# Mutations in a minibinder against holo-[acyl-carrier-protein] synthase

The target is holo-[acyl-carrier-protein] synthase from the Terrabacteria group.

Target sequence: MDIKGIGIDLVEIARIERAITRHDNFVSRVFSSRERERCERSSRPGRRYAACFAAKEAASKALGTGVRGFGLREVEMLEDELGRPILVLSGKAGETAERRGITEIMVSVSHSGELAVAIAQAVG

Starting binder: SLFEELIRVFSEIIDTKEDAEEILRVFRKAQKAGLLDFEDVYYPKKSSAEKQQEITDALEAAIKLYS

Predicted complex (target, then binder):
């Protein structure tokens, strides 16, 4: 499999926490119900939301689309049965991946202090 | 500051070899300065060093991709 694109993103956790608090529709516009359920199970949901947000942004950049909160629901960061992060594409994001010969986006997500960091590699 | 520079370069889209080279250069400076201590929140958890290596490997792959 060949690398077709790489994206990286870093976001301040506090920025995401403020967005969640201050904007009634931020969560529903950016995150799927499945993502919200997973983030809300954490004792610190804001940190999980920030990690998820960074992963979605990195993946969108790796696809070559670069989305700004619009369309991010089409790039879901979920977990497999072992709890490993996986990216699931739908809609226009899935169509873009197909056009570019991308069969998988590999993602690495971490916190560093008050930051969430993600890197995504689109392969196919 | 070096921290602010790291945040800036990580916000960029990687479209060229030079983009990836700049991000890697700044990231390595942050590593050398001891600014980064990664905490993995997903299973299986990897060490900070492993997470940092994943980033450098991906940036090196981007440099190769756009060469």
């Amino acid at each position: 499999m060949d690398i077709k694109g790489i994206g990286i993103d870093l976001v301040e956790i506090a920025r995401i926490e403020r967005a969640i608090t201050r904007h009634d529709n931020f969560v529903s516009r950016v995150f799927s119900s499945r993502e919200r359920e997973r983030c809300e199970r954490s004792s610190r949901p804001g940190r999980r939301y920030a990690a998820c947000f960074a992963a979605k942004e990195a993946a969108s950049k790796a696809l070559g689309t670069g989305v700004r909160g619009f369309g991010l629901r089409e790039v879901e960061m979920l977990e497999d049965e072992l709890g490993r992060p996986i990216l699931v594409l739908s809609g226009k994001a899935g169509e873009t991946a197909e056009r570019r010969g991308i069969t998988e986006i590999m993602v690495s997500v971490s916190h560093s202090g008050e930051l969430a960091v993600a890197i995504a590699q689109a392969v196919g | 500051s070096l921290f602010e520079e790291l945040i800036r370069v990580f916000s960029e889209i990687i479209d060229t070899k030079e983009d990836a080279e700049e991000i890697l250069r700044v990231f390595r400076k942050a590593q050398k300065a001891g600014l980064l201590d990664f905490e993995d929140v997903y299973y299986p958890k990897k060490s900070s060093a492993e997470k940092q290596q994943e980033i450098t490997d991906a940036l090196e792959a981007a440099i190769k991709l756009y060469s």

All structures and binding outcomes here are computed predictions, untested by experiment.

## Tyrosine in place of Glu12, threonine in place of Phe38, valine in place of Asp40

With these three mutations, predicted binding suffers greatly relative to the starting design, the initial running best. Binder Phe38 originally rests against target Ser110 and Ser112, while Glu12 and Asp40 make only marginal contact. The mutant cannot be placed reliably on the target. Loss of the aromatic ring is a plausible cause, but the three effects cannot be separated.

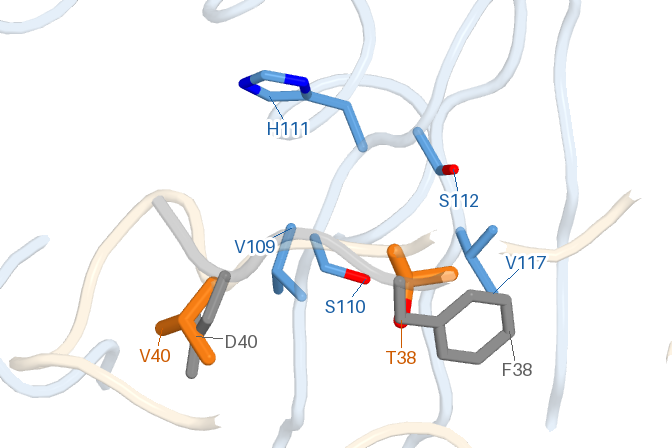
Threonine in place of Phe38 and valine in place of Asp40 near target Val109, Ser110 and Ser112, with old side chains gray, new ones orange and target residues blue. Dashes in these pictures mark polar contacts in a single prediction; some don't hold up in repeat predictions, and the text doesn't count them.

## Asparagine in place of Tyr43

Asparagine at this binder loop position strongly disfavors predicted binding. Tyr43 lies against target Leu82 and Gly83 and forms a backbone hydrogen bond with Gly83, whereas the mutant has no dependable bound model. Asparagine could make the same backbone bond, which suggests that the ring matters.

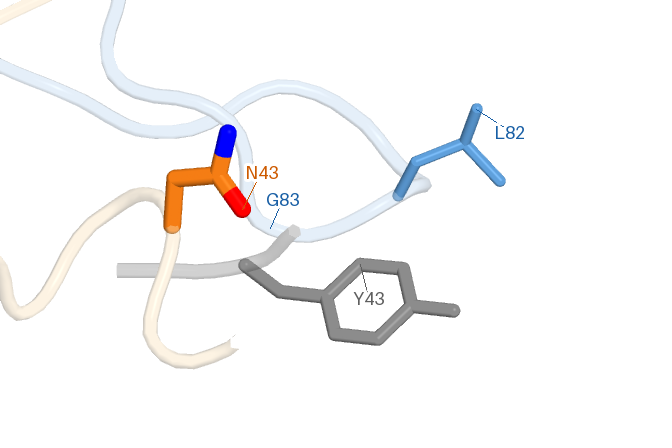
Asparagine in place of Tyr43, overlaid on the earlier pose beside target Leu82 and Gly83.

## Tyrosine in place of Asp37, glutamine in place of Val41, serine in place of Ala58

In this mutant, modelled recognition of the target is much poorer. Tyr37 gains a backbone hydrogen bond to target Ser112, but Gln41, though still against target His111, loses the one to Arg48. In helix 3, Ser58 only grazes target Ile119 and Gln121, where alanine packs, and binder Lys51 loses its bond to target Val109. Added polarity at two packing sites may contribute.

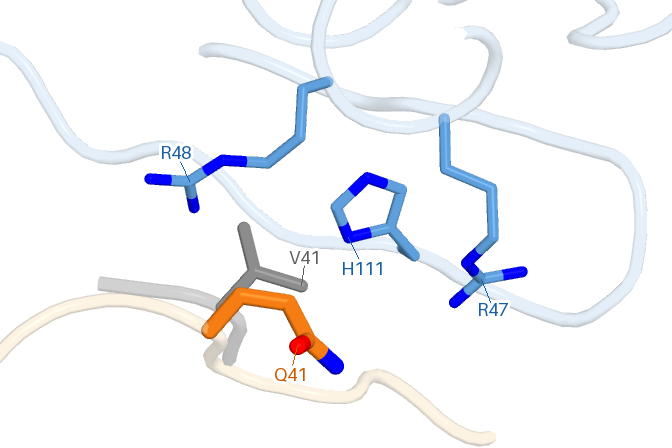
Glutamine in place of Val41, near target Arg47, Arg48 and His111.

## Asparagine in place of Ile55

Carrying Asn55, the binder is expected to attach far less firmly. Ile55, in helix 3, contacts target Ile119, and the mutant yields no reliable complex. A polar amide probably sheds water here without finding a compensating partner.

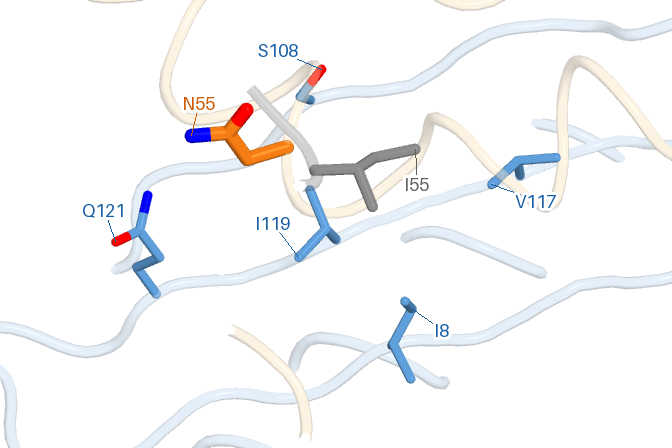
Asparagine in place of Ile55, overlaid on the earlier pose near target Ile8, Val117 and Ile119.

## Isoleucine in place of Phe3 and Phe38, arginine in place of Ala61

Predicted binding suffers severely with this combination. Binder Phe3 originally meets target Leu115, Phe38 covers target Ser110 and Ser112, and Ala61 brushes target Ile3 and Ile6. The mutant's placement is uncertain. Phe38 is again removed in a failing mutant, although never on its own.

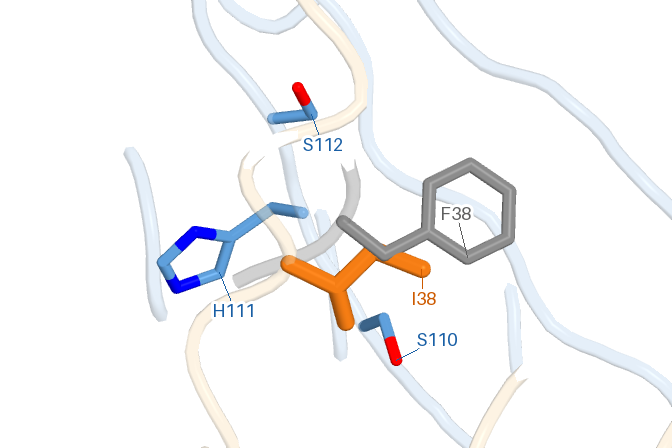
Isoleucine in place of Phe38, near target Ser110, His111 and Ser112.

## Lysine in place of Tyr42

Lysine within the binding loop heavily disfavors the modelled interaction. Tyr42 nestles among target Arg48, Met77, Glu79, Pro85 and Val109, and no convincing arrangement emerges without it. Lysine might pair with Glu79, but its thin, flexible chain probably cannot fill the ring's space.

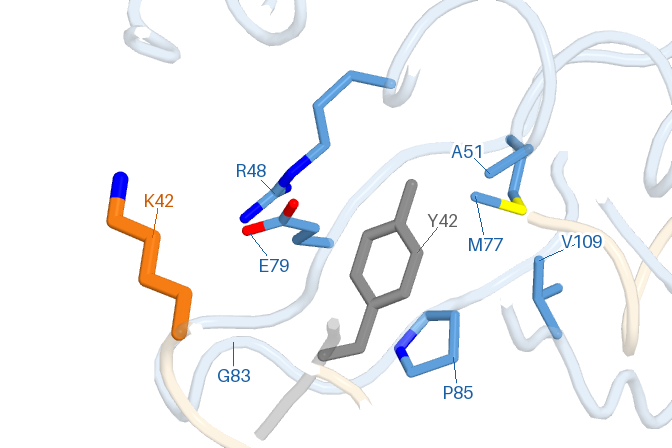
Lysine in place of Tyr42, overlaid on the earlier pose among target Arg48, Met77, Glu79, Pro85 and Val109.

## Proline in place of Val41

In the Pro41 mutant, predicted recognition is far poorer. Valine contacts target His111 and hydrogen-bonds through its backbone to Arg48. Proline lies along target Val109, Ser110 and His111 but lacks that bond. Binder Tyr43 also loses its bond to target Gly83, and Pro44 leaves target Arg84, although Ile55 gains target Val117. The rigid ring may distort the loop in this sequence context.

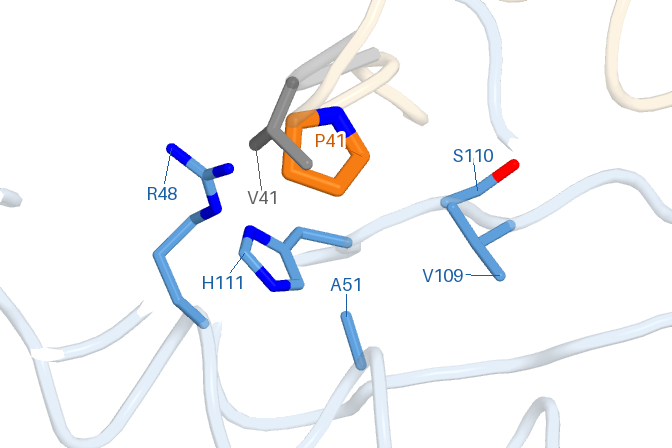
Proline in place of Val41, near target Arg48, Val109 and His111.

## Aspartate in place of Glu39

With Asp39, the binder is predicted to hold less firmly. Both acids form a salt bridge with target Arg47 and a backbone bond with His111, so these contacts do not explain the decline. The shorter side chain may shift the loop: binder Val41 loses its bond to target Arg48, even as binder Ile7 and Asp37 gain contacts.

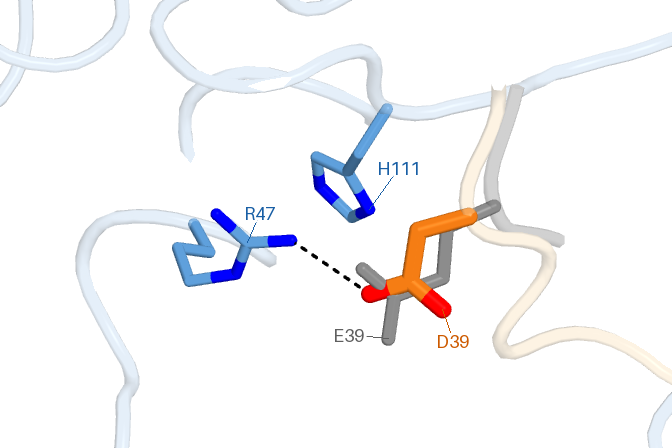
Aspartate in place of Glu39, beside target Arg47 and His111.

## Glutamine in place of Leu36

With glutamine here, computed binding suffers greatly. Leu36 only skims target Ser112, yet the mutant has no trustworthy docked structure. Direct contacts do not account for this; leucine may instead support the binder's own loop.

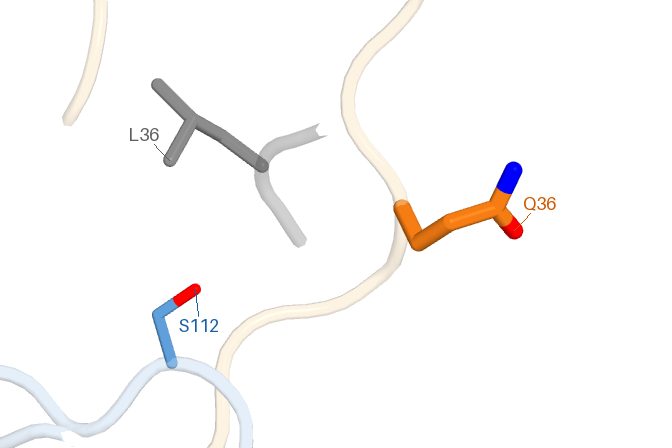
Glutamine in place of Leu36, overlaid on the earlier pose near target Ser112.

## Tyrosine in place of Leu36

Tyrosine at this position strongly disfavors predicted binding. Leucine's slight contact with target Ser112 again gives way to an uncertain complex. Since both an amide and a large ring fail, the site may require leucine's shape as well as its hydrophobicity.

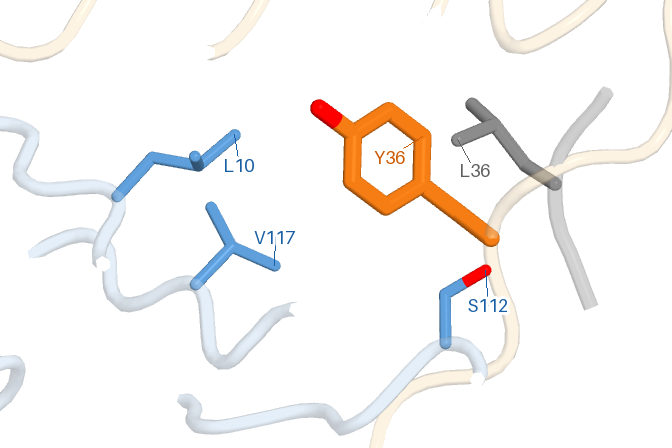
Tyrosine in place of Leu36, near target Leu10, Ser112 and Val117.

## Aspartate in place of Ser1, leucine in place of Phe3, valine in place of Ile13

In this mutant, predicted recognition is better than in the starting design, and it becomes the running best. Position 1 has no stable target contact before or after. The smaller Leu3 and Val13 ease away from target Leu115 and Lys61, respectively. Meanwhile, binder Phe10 gains packing against target Asp9, and Val41 against target Arg48 and Ala51. Reduced bulk may let the binder settle better, but no single mutation can be credited.

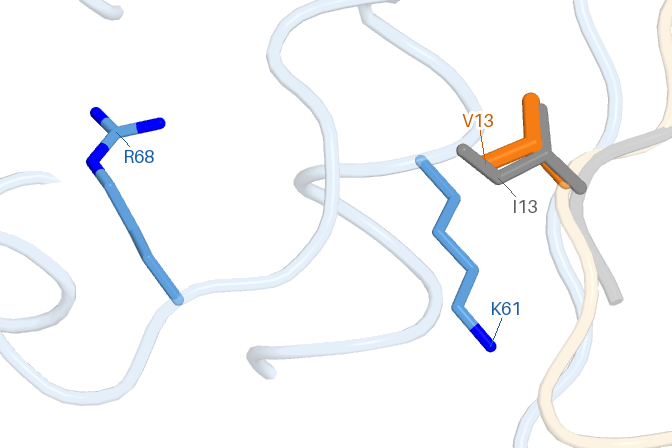
Valine in place of Ile13, near target Lys61 and Arg68.

## Methionine in place of Glu12

Carrying Met12, the binder is expected to attach more firmly, and the mutation joins the running best. Glu12 scarcely reaches target Ile8 and Lys61, whereas Met12 hydrogen-bonds to Lys61 through its backbone. Binder Val13 now leans on Lys61 too, while Leu65 loses target Ile3. The side chain's effect appears indirect, perhaps arising from removal of the loop's negative charge at this position.

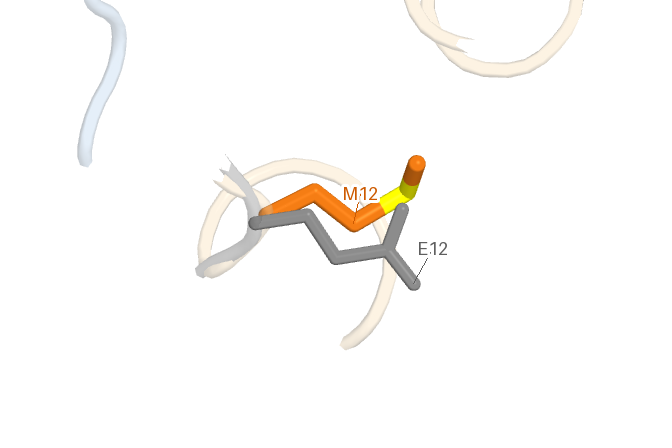
Methionine in place of Glu12, with no target residue close enough to draw.

## Arginine in place of Leu3, aspartate in place of Glu39, serine in place of Pro44

Predicted binding suffers with these mutations, and none is kept. Arg3 trades a faint contact with target Leu115 for a salt bridge with target Glu12. Asp39 retains the backbone bond to target His111, and Ser44 loses proline's slight contact with target Arg84. Binder Met12, Val41 and Lys51 lose hydrogen bonds to target Lys61, Val109 and Ser108, respectively. Asp39, unfavorable alone earlier, may contribute.

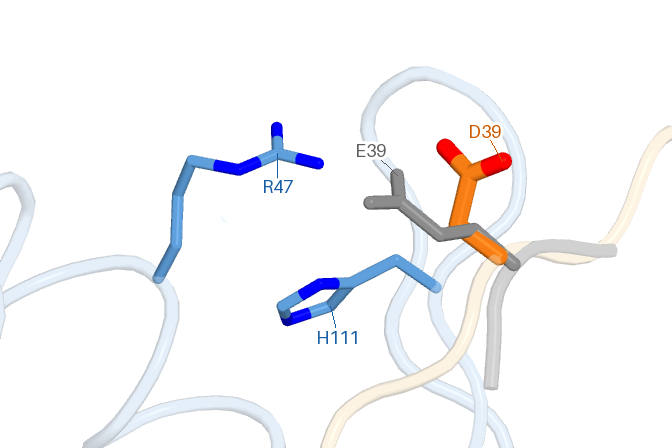
Aspartate in place of Glu39, near target Arg47 and His111.

## Valine in place of Ile55

Valine in helix 3 has an essentially neutral influence on predicted binding and is not adopted. It preserves the packing against target Ile119, while binder Glu54 and Leu59 gain packing against target Ser108 and Ile8. Together with the asparagine result, this suggests that hydrophobicity matters more here than one extra carbon.

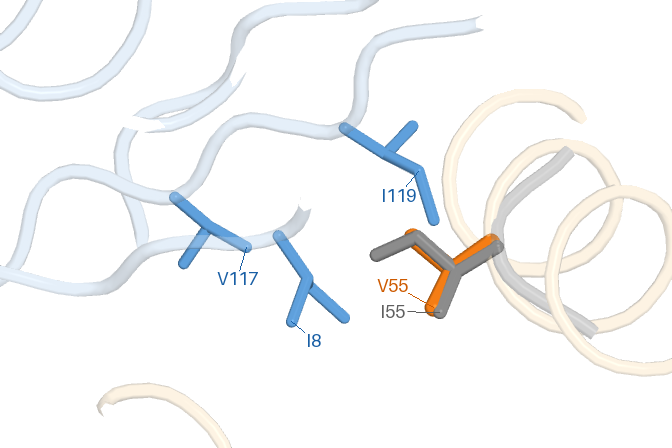
Valine in place of Ile55, near target Ile8, Val117 and Ile119.

## Lysine in place of Met12

In the Lys12 mutant, modelled recognition is about the same, and the running best retains methionine. Lysine loses the backbone bond to target Lys61 and only brushes that residue and Ile8. The bond thus seems dispensable, and the absence of glutamate may be what counts.

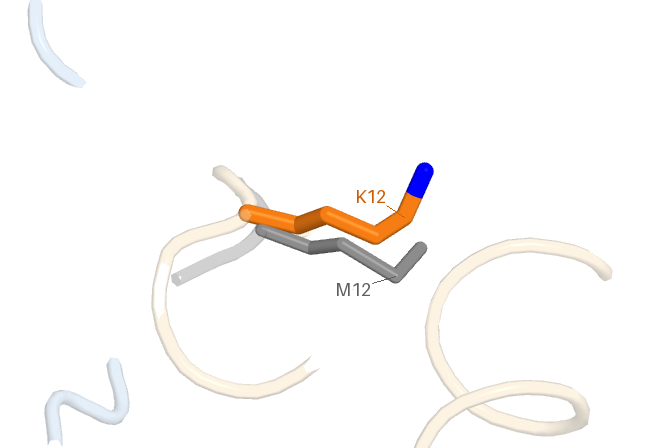
Lysine in place of Met12, with no target residue near enough to show.

## Proline in place of Val41 in the updated binder

Carrying Pro41, the binder is predicted to attach with about equal firmness, so the running best is unchanged. Proline keeps contact with target Val109 and His111 but gives up Arg48, Ala51, Ser110 and the backbone bond to Val109. Binder Tyr43 again loses its bond to target Gly83, so that loss alone cannot explain proline's earlier penalty. One possibly relevant difference is that Val41 here has no hydrogen bond to Arg48 to lose.

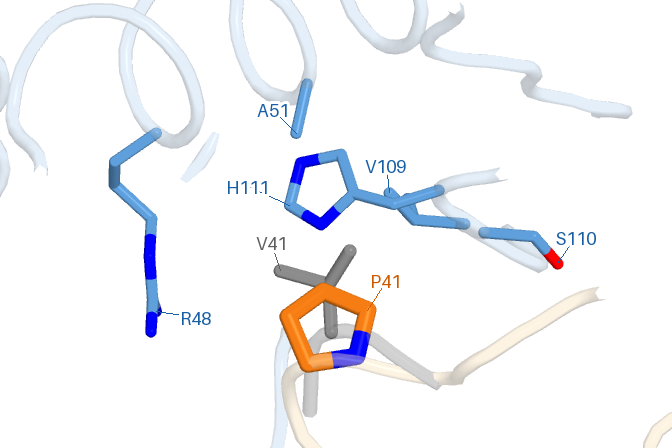
Proline in place of Val41, among target Arg48, Ala51, Val109, Ser110 and His111.

## The final design and what the predictions favor

The best design carries Asp1, Leu3, Met12 and Val13. Its interface is confidently modelled, and its predicted binding is far better than that of the start.

Final binder: DLLEELIRVFSMVIDTKEDAEEILRVFRKAQKAGLLDFEDVYYPKKSSAEKQQEITDALEAAIKLYS

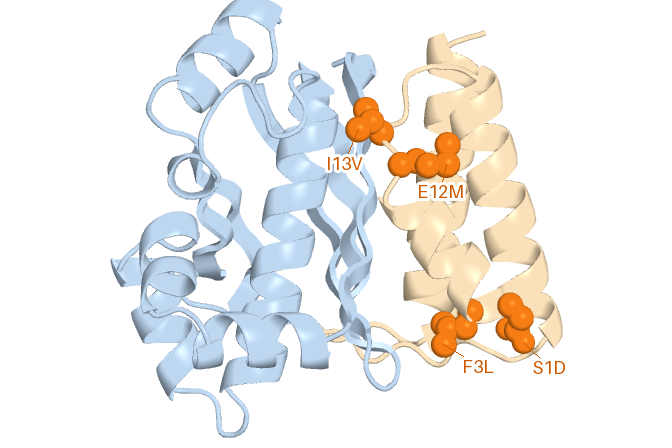
The final complex, with the target pale blue, the binder pale orange and mutated side chains as orange spheres.

The predictions favor a binder loop that pairs its backbone at Glu39, Val41 and Tyr43 with target His111, Val109 and Gly83. This loop does best with aromatic rings at 42, 43 and probably 38, leucine at 36, and glutamate rather than aspartate at 39. Valine is the safer choice at 41, since tolerance of proline depends on context.

The helices supply nonpolar packing: binder Phe10 covers target Ile8, Leu10 and Val117, isoleucine or valine at 55 meets target Ile119, and Ala58 and Ala62 sit against target Ile6. Binder Lys51 and Glu54 hydrogen-bond to target Ser108, while the backbone of residues 10 to 12 engages target Lys61, with methionine or lysine acceptable at 12.

The models argue against glutamate at 12, polar replacements at hydrophobic packing sites, and assuming that a residue with little target contact is free to change.